User: The target is mitochondrial fission process protein 1 from Neoptera.

Target sequence: MSEGGEDVDIFRNTPVRYLGYANEVGEAFRSVIDKKLVWASYGIASLYVLADTMCKAATVWKSEDQNNRNKAAIKVGADVLLWQSFASVIIPGFTINRICAGTKYMLKRSRLSKLSSPITVAVGLASIPLIIHPIDRSVDHAMDLAIRPLIKDL

Starting minibinder sequence: GAEFTLLALAAAIFLVAVLRRRRFRAEDGEEREELSEALEAAERLVEDLKEAAEEQMREQGMSPEHIEFVKLIIDVEIAVVDSYVEEVEEEEQ

Computed backbone of the complex, before any changes:
Amino acid sequence: MSEGGEDVDIFRNTPVRYLGYANEVGEAFRSVIDKKLVWASYGIASLYVLADTMCKAATVWKSEDQNNRNKAAIKVGADVLLWQSFASVIIPGFTINRICAGTKYMLKRSRLSKLSSPITVAVGLASIPLIIHPIDRSVDHAMDLAIRPLIKDL
Amino acid sequence: GAEFTLLALAAAIFLVAVLRRRRFRAEDGEEREELSEALEAAERLVEDLKEAAEEQMREQGMSPEHIEFVKLIIDVEIAVVDSYVEEVEEEEQ
Repeated sequence: MSEGGEDVDIFRNTPVRYLGYANEVGEAFRSVIDKKLVWASYGIASLYVLADTMCKAATVWKSEDQNNRNKAAIKVGADVLLWQSFASVIIPGFTINRICAGTKYMLKRSRLSKLSSPITVAVGLASIPLIIHPIDRSVDHAMDLAIRPLIKDL
Repeated sequence: GAEFTLLALAAAIFLVAVLRRRRFRAEDGEEREELSEALEAAERLVEDLKEAAEEQMREQGMSPEHIEFVKLIIDVEIAVVDSYVEEVEEEEQ
């Protein structure tokens, strides 16, 4: 169960959340940077996911009985790992990738074809603040329905 | 707020990478000098955004420990991007 309403979740409820979007920034720049740099941005986002997972699992491990600490840490770690992987990396990365591909496709078929790359970057970057919270809420809802009941049974 | 400043910082880091790559590939000395000026401006912007983000996080009440963690992540991001740019440029020589 997430820690609603008690401590500030630095990785979700503070400006730090935007660091989890490193690969989305990379996707926005995909048309103007080397492919390897886009893949590096996914590496950065993965490190963010691992940091959040480790921090929260360790906090739970320290706060529980010796008898329950490992099991509780695994449950929290699984929840955080899955949430961050989908909400920070997979779903928004795909979303920005598709927005940018569609933007570039449309611009290449218009009078603005010479400006297709910088406009595509701008559209991708502007989309990030618009999608971050809807995606976070959607992933929470999907996990509540499909995954968190299974984690509870562990 | 600090959230937009951090997003702008990430974008500026990638802009620096774009400008470094274009300057490396530039064959015209005038173009290379123009790109060097743009690169210096983008690097100043990265530093200005780092300072602004730190101040905004402090104003929002983030603990010094959390602020230092964010600064570490930012420095790692810069280092990773720098390393990849150097690697790609070595392959092109």

Model: Every structure here, and every gain, loss or neutral effect, is computed rather than measured.

User: The first mutant has isoleucine in place of Glu3 and tyrosine in place of Leu7, in the binder's first helix. Glu3 rests on the target's Pro15 and Tyr18, and Leu7 on its Tyr18, Ile128 and Pro129. What's the predicted effect on binding?

Model: Negative, and strongly so. No reliable bound arrangement emerges, so there are no new contacts to inspect, and neither replacement can be blamed alone. The starting design remains the baseline.

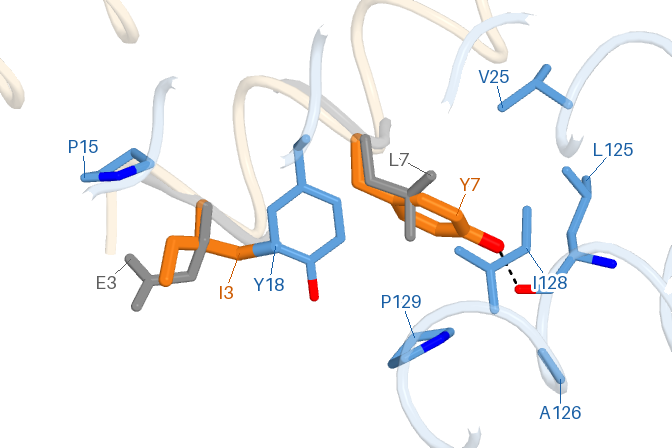
Tyrosine in place of Leu7 and isoleucine in place of Glu3, with old side chains gray, new ones orange, and target residues including Pro15, Tyr18 and Ile128 blue. Throughout, dashed lines are the polar contacts of just the one model drawn; the text goes by what most predictions agree on, which may be fewer bonds.

User: Binder Arg21, in the first helix, forms a salt bridge with the target's Asp34. Is glutamine in its place good or bad news?

Model: Bad news: predicted binding suffers. The mutant's placement on the target is uncertain. Glutamine is uncharged, so losing the attraction to that aspartate is a plausible cause.

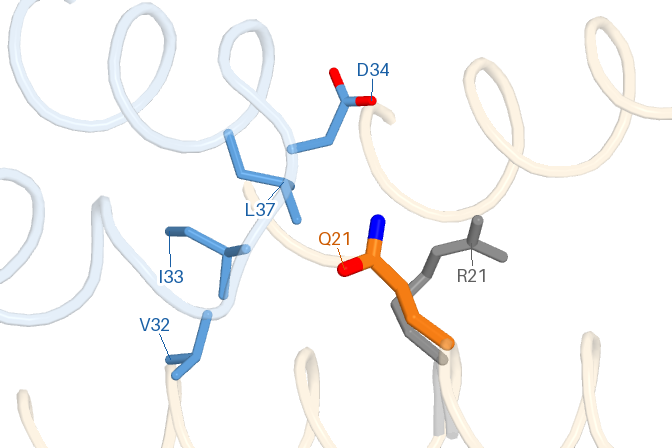
Glutamine in place of Arg21, beside target residues Val32, Ile33, Asp34 and Leu37.

User: Say we pair glutamine in place of Arg21 with methionine in place of Ile73, a third-helix residue lying against the target's Leu19. Gain, loss, or no real change?

Model: A predicted gain, and this pair becomes the baseline. Gln21 only grazes the target around Asp34, Met73 still meets target Leu19, and binder Val88 picks up target Asp34. Since the glutamine alone does harm, the credit goes to methionine, whose flexible, unbranched chain may fit this surface more easily.

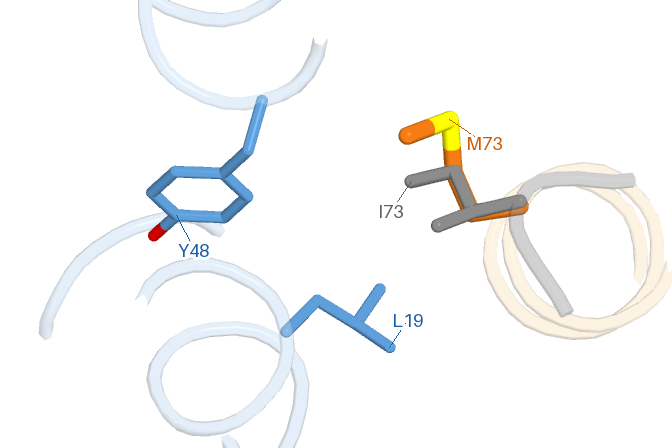
Methionine in place of Ile73, with target residues Leu19 and Tyr48.

User: Take histidine in place of Leu7 and leucine in place of Tyr84. Leu7 touches the target's Tyr18, Ile128 and Pro129, and Tyr84, in the third helix, touches target Lys36 and Ala40. What's the expected effect?

Model: Negative. His7 hydrogen-bonds to the backbone of target Leu125 but keeps only Ile128 among the old partners. Leu84 shifts to target Leu37, and binder Val88 loses target Lys36. A polar ring may be a poor substitute for leucine on a hydrophobic patch, though either replacement could be responsible.

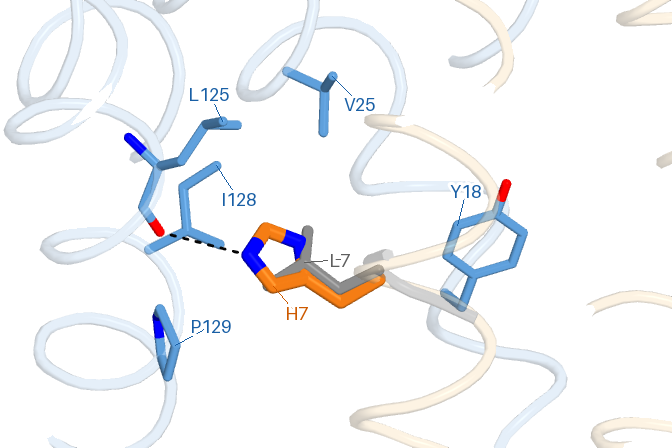
Histidine in place of Leu7, among target residues Tyr18, Leu125, Ile128 and Pro129.

User: Binder Val85, in the third helix, sits against the target's Leu37. Is leucine in its place good or bad news?

Model: Neutral news: predicted binding is about the same. Leu85 meets the same partner, so the extra carbon seems to add little. The baseline keeps valine.

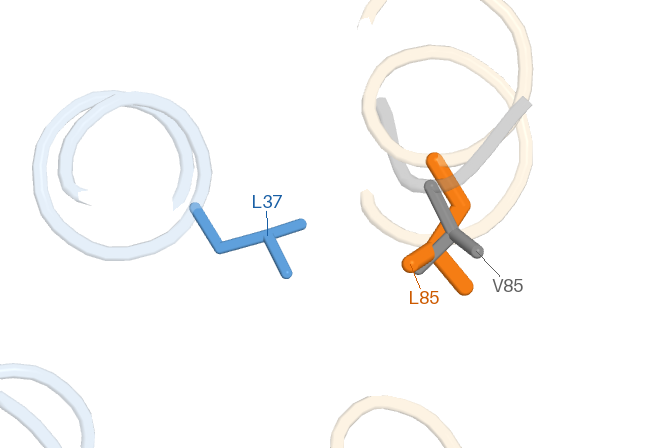
Leucine in place of Val85, next to target Leu37.

User: Suppose we put methionine in place of Ala17 and asparagine in place of Glu91. Ala17, in the first helix, brushes target Leu37, while Glu91, in the third, makes a salt bridge with target Lys36. Gain, loss, or no real change?

Model: A large predicted loss, with no trustworthy model of the complex. Methionine may crowd a tight spot, and asparagine cannot supply the negative charge, but these effects can't be separated.

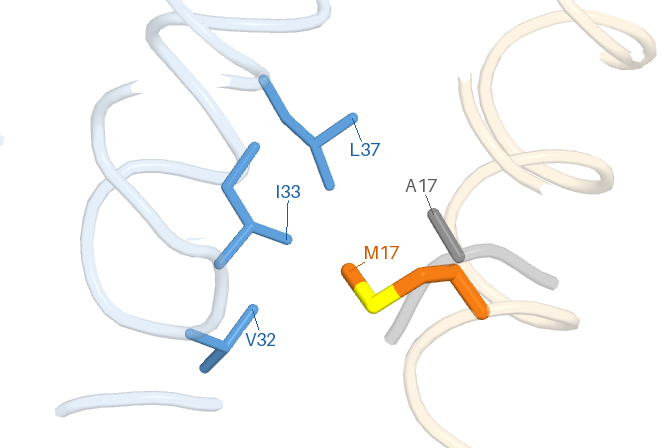
Methionine in place of Ala17, near target residues Val32, Ile33 and Leu37.

User: How about tyrosine in place of Gln21 with aspartate in place of Glu87? Gln21 skims the target's Val32, Ile33, Asp34 and Leu37, and third-helix Glu87 just reaches its Lys36. What's the computed effect?

Model: Negative, by a wide margin. The binder finds no convincing position, so contacts can't explain the result. The ring might be too bulky, or the shorter acid too far from the lysine.

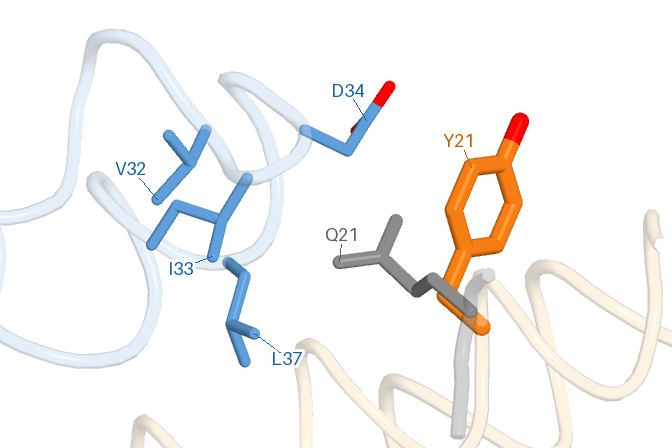
Tyrosine in place of Gln21, with target residues Val32, Ile33, Asp34 and Leu37.

User: In the third helix, consider serine in place of both Met73 and Val80, which cover the target's Leu19 and Ile44 respectively. Good or bad news?

Model: Bad news: predicted binding suffers badly, and the bound geometry is uncertain. Small polar serines would probably leave those hydrophobic target residues poorly covered, although the share of each replacement is unknown.

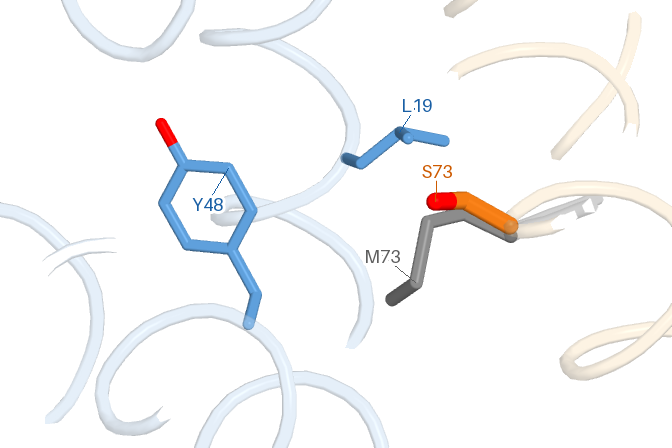
Serine in place of Met73, beside target residues Leu19 and Tyr48.

User: Say we engineer alanine in place of Val18, which leans from the first helix onto the target's Phe29, Val32 and Ile33. Gain, loss, or no real change?

Model: A predicted gain, so Ala18 joins the baseline. It makes only faint contact with target Val32 and Ile33, but binder Leu15 now reaches target Phe29, and binder Gln21 and Tyr84 settle on target Leu37. Trimming one side chain may let others move closer.

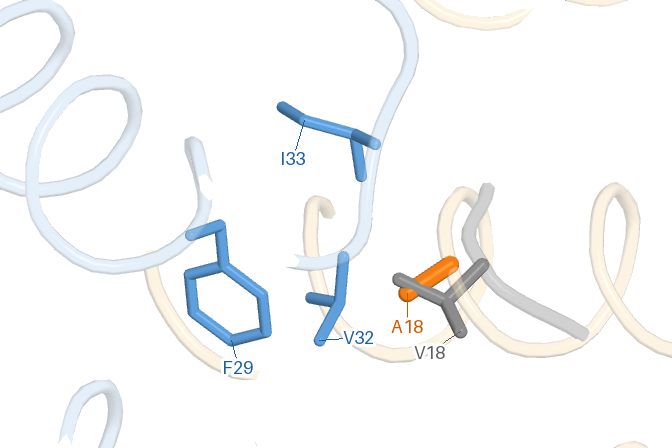
Alanine in place of Val18, facing target residues Phe29, Val32 and Ile33.

User: Binder Val70, in the third helix, has no consistent target contact in this baseline. What's the predicted effect of alanine in its place?

Model: Positive, and Ala70 is carried forward. It lightly touches the target's Val16 and Leu19, which hardly explains the gain. Alanine's small size or its greater preference for helices may help.

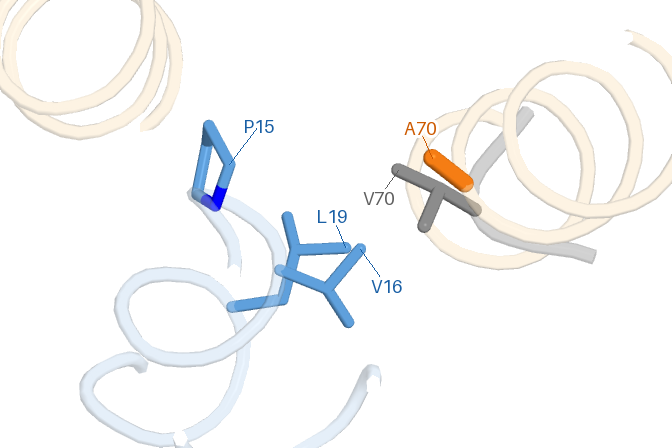
Alanine in place of Val70, with target residues Pro15, Val16 and Leu19.

User: Farther along that helix, Val88 contacts the target's Asp34 and Lys36. Is leucine in its place good or bad news?

Model: Neither: modelled binding hardly moves. Leu88 keeps those partners and adds target Leu37, but the added contact apparently brings no net benefit. Val88 stays.

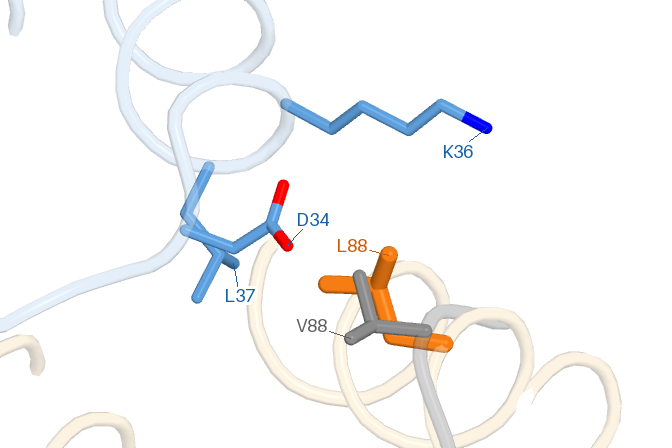
Leucine in place of Val88, alongside target residues Asp34, Lys36 and Leu37.

User: Suppose we put valine in place of both Gln21 and Tyr84. In this baseline, Gln21 hydrogen-bonds to the backbone of target Asp34 and rests on target Leu37, while Tyr84 meets target Lys36 and Ala40. Gain, loss, or no real change?

Model: A computed gain, and both valines enter the baseline. Val21 gives up the hydrogen bond and only brushes target Leu37, while Val84 nestles against target Lys36, Leu37 and Ala40. Binder Ala17, Met62 and Phe69 gain the target's Leu37, Thr14 and Ile10 respectively, though binder Phe14 loses target Gly26. Compact side chains may seat the helices better, but neither valine can take the credit alone.

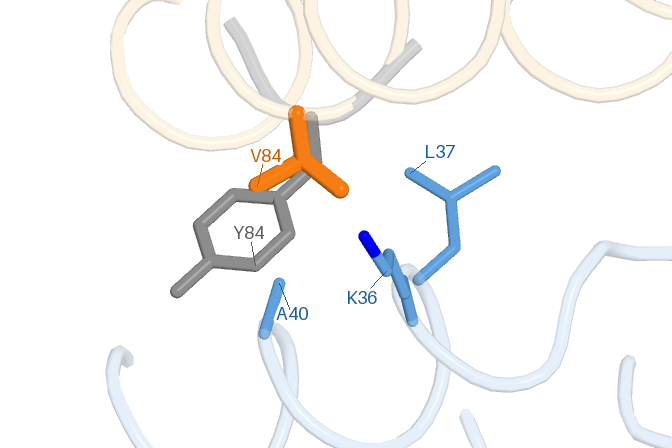
Valine in place of Tyr84, with target residues Lys36, Leu37 and Ala40.

User: Met62, in a binder loop, lies against the target's Thr14 and Pro15. What's the predicted effect of serine in its place?

Model: Negative. Ser62 scarcely reaches target Pro15. Binder Phe69 trades target Ile10 for Val16, Tyr48 and Ala51, while binder Ile74 and Val84 lose target Leu19 and Ala40 respectively. Methionine's long nonpolar chain probably anchors the loop in a way serine cannot.

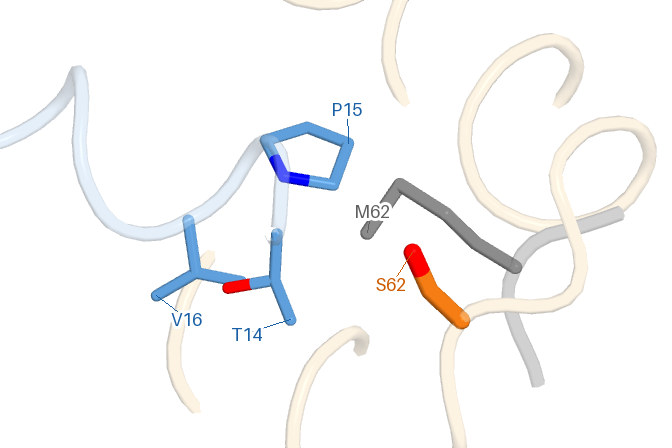
Serine in place of Met62, near target residues Thr14, Pro15 and Val16.

User: In the first helix, take tryptophan in place of Glu3 and tyrosine in place of Ala11. Glu3 touches target Pro15 and Tyr18, and Ala11 touches target Phe29 and Leu125. Good or bad news?

Model: Bad news: expected binding falls sharply. Trp3 adds target Asn13 and Thr14. Tyr11 meets target Val25, Leu125 and Ile128, with a hydrogen bond to the Leu125 backbone. Yet binder Phe4, Leu7 and Ala10 lose the target's Pro129, Ile128 and Val25 respectively. One or both large rings may prop the helix away from the surface.

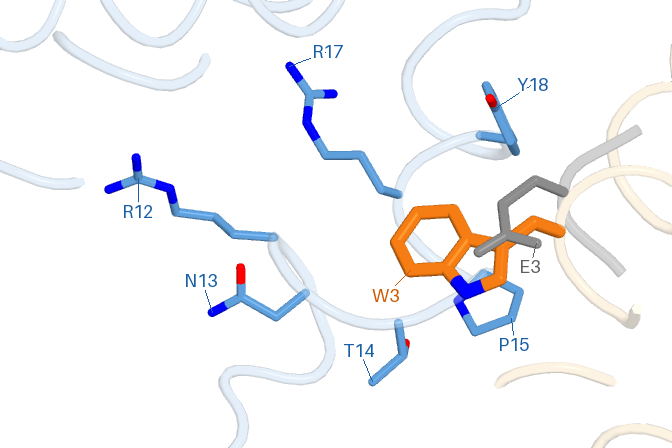
Tryptophan in place of Glu3, with target residues including Asn13, Thr14, Pro15 and Tyr18.

User: Say we engineer tyrosine in place of Ala2, which meets target Pro15 at the start of the first helix. Gain, loss, or no real change?

Model: A predicted loss. Tyr2 keeps that partner, binder Leu6 gains target Tyr18 and Leu19, and binder Phe14 regains target Gly26. However, binder Arg25 loses its salt bridge to target Asp34, and binder Ala11 and Met62 lose target Phe29 and Thr14 respectively. Bulk at the tip may shift the whole helix.

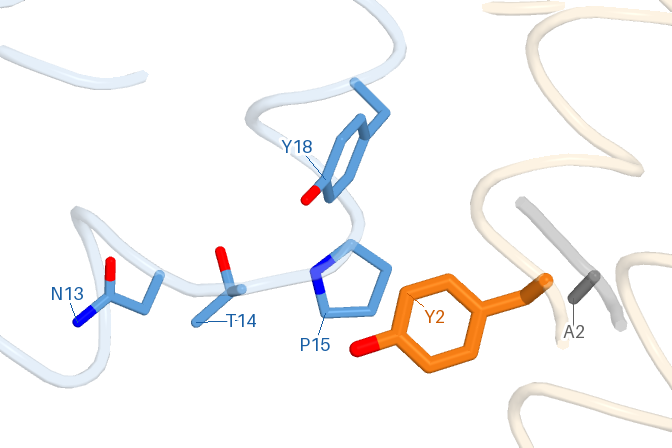
Tyrosine in place of Ala2, beside target residues Asn13, Thr14, Pro15 and Tyr18.

User: Consider tyrosine in place of Phe69 and proline in place of Glu91, both in the third helix. Phe69 rests on target Ile10 and Phe11, and Glu91 pairs with target Lys36. What's the modelled effect?

Model: Strongly negative. Tyr69 touches target Phe11 and Ala51, and Pro91 has no lasting target contact. Binder Met62 moves from target Thr14 and Pro15 to Val16, and binder Met73 loses target Leu19. The missing salt bridge, proline's tendency to disrupt helices and the added hydroxyl could each contribute.

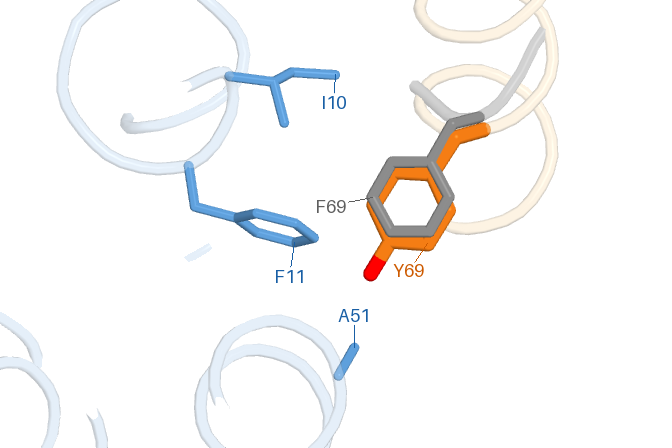
Tyrosine in place of Phe69, with target residues Ile10, Phe11 and Ala51.

User: Binder Ala70 just grazes the target's Val16 and Leu19 from the third helix. Is valine in its place good or bad news in the present baseline?

Model: Bad news: predicted binding drops. Val70 now presses on both residues, but binder Met62 loses target Thr14 and Pro15, and binder Phe69 loses target Ile10. Alanine comes out ahead in both comparisons at this position, perhaps because a small, helix-friendly residue lets its neighbours settle.

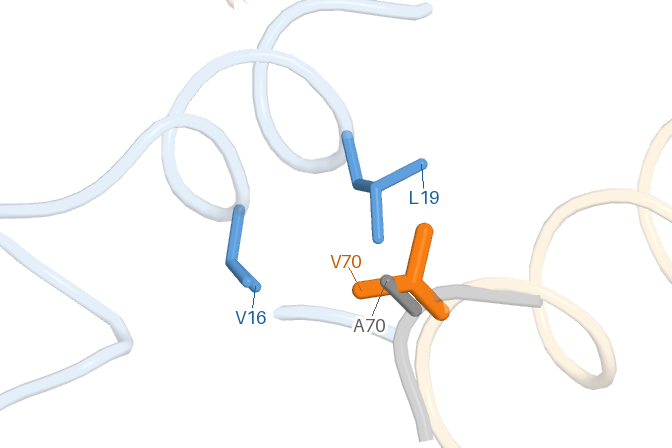
Valine in place of Ala70, facing target residues Val16 and Leu19.

User: Which design is best overall?

Model: The one with alanine in place of Val18 and Val70, valine in place of Arg21 and Tyr84, and methionine in place of Ile73. It is predicted to bind far better than the start, and its interface is modelled with confidence.

Its sequence: GAEFTLLALAAAIFLVAALRVRRFRAEDGEEREELSEALEAAERLVEDLKEAAEEQMREQGMSPEHIEFAKLMIDVEIAVVDSVVEEVEEEEQ

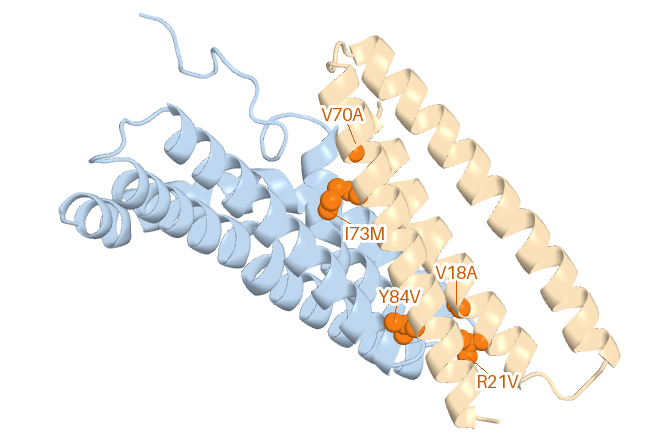
The whole final complex, with the target pale blue, the binder pale orange, and side chains that differ from the start as orange spheres.

User: What does this target want from a binder?

Model: The predictions favor two helices laid closely against a mostly hydrophobic surface. On the binder's first helix, nonpolar Phe4 and Leu7 cover the target's Ile128 and Pro129 patch, while Phe14 and Leu15 cover the area around target Phe29. On the third, Phe69 meets target Ile10 and Phe11, Met73 meets target Leu19 and Tyr48, and Val80 meets target Ile44. Flexible methionine is favored over isoleucine at binder position 73 and over serine at loop position 62.

Between these anchors, the predictions favor small residues: alanine at binder positions 18 and 70, and valines, judged only as a pair, at 21 and 84. Complementary charges line the edge, with binder Arg25 at target Asp34, and binder Glu87 and Glu91 at target Lys36.

They disfavor tyrosine at binder position 2 and show no real benefit from leucine at 85 or 88. Less certainly, since the evidence comes from double mutants, they argue against bulk at 3, 11, 17 and 21, polar replacements for the hydrophobic anchors, and giving up Glu91. A side chain that adds contacts of its own while costing its neighbours theirs tends to lower predicted binding.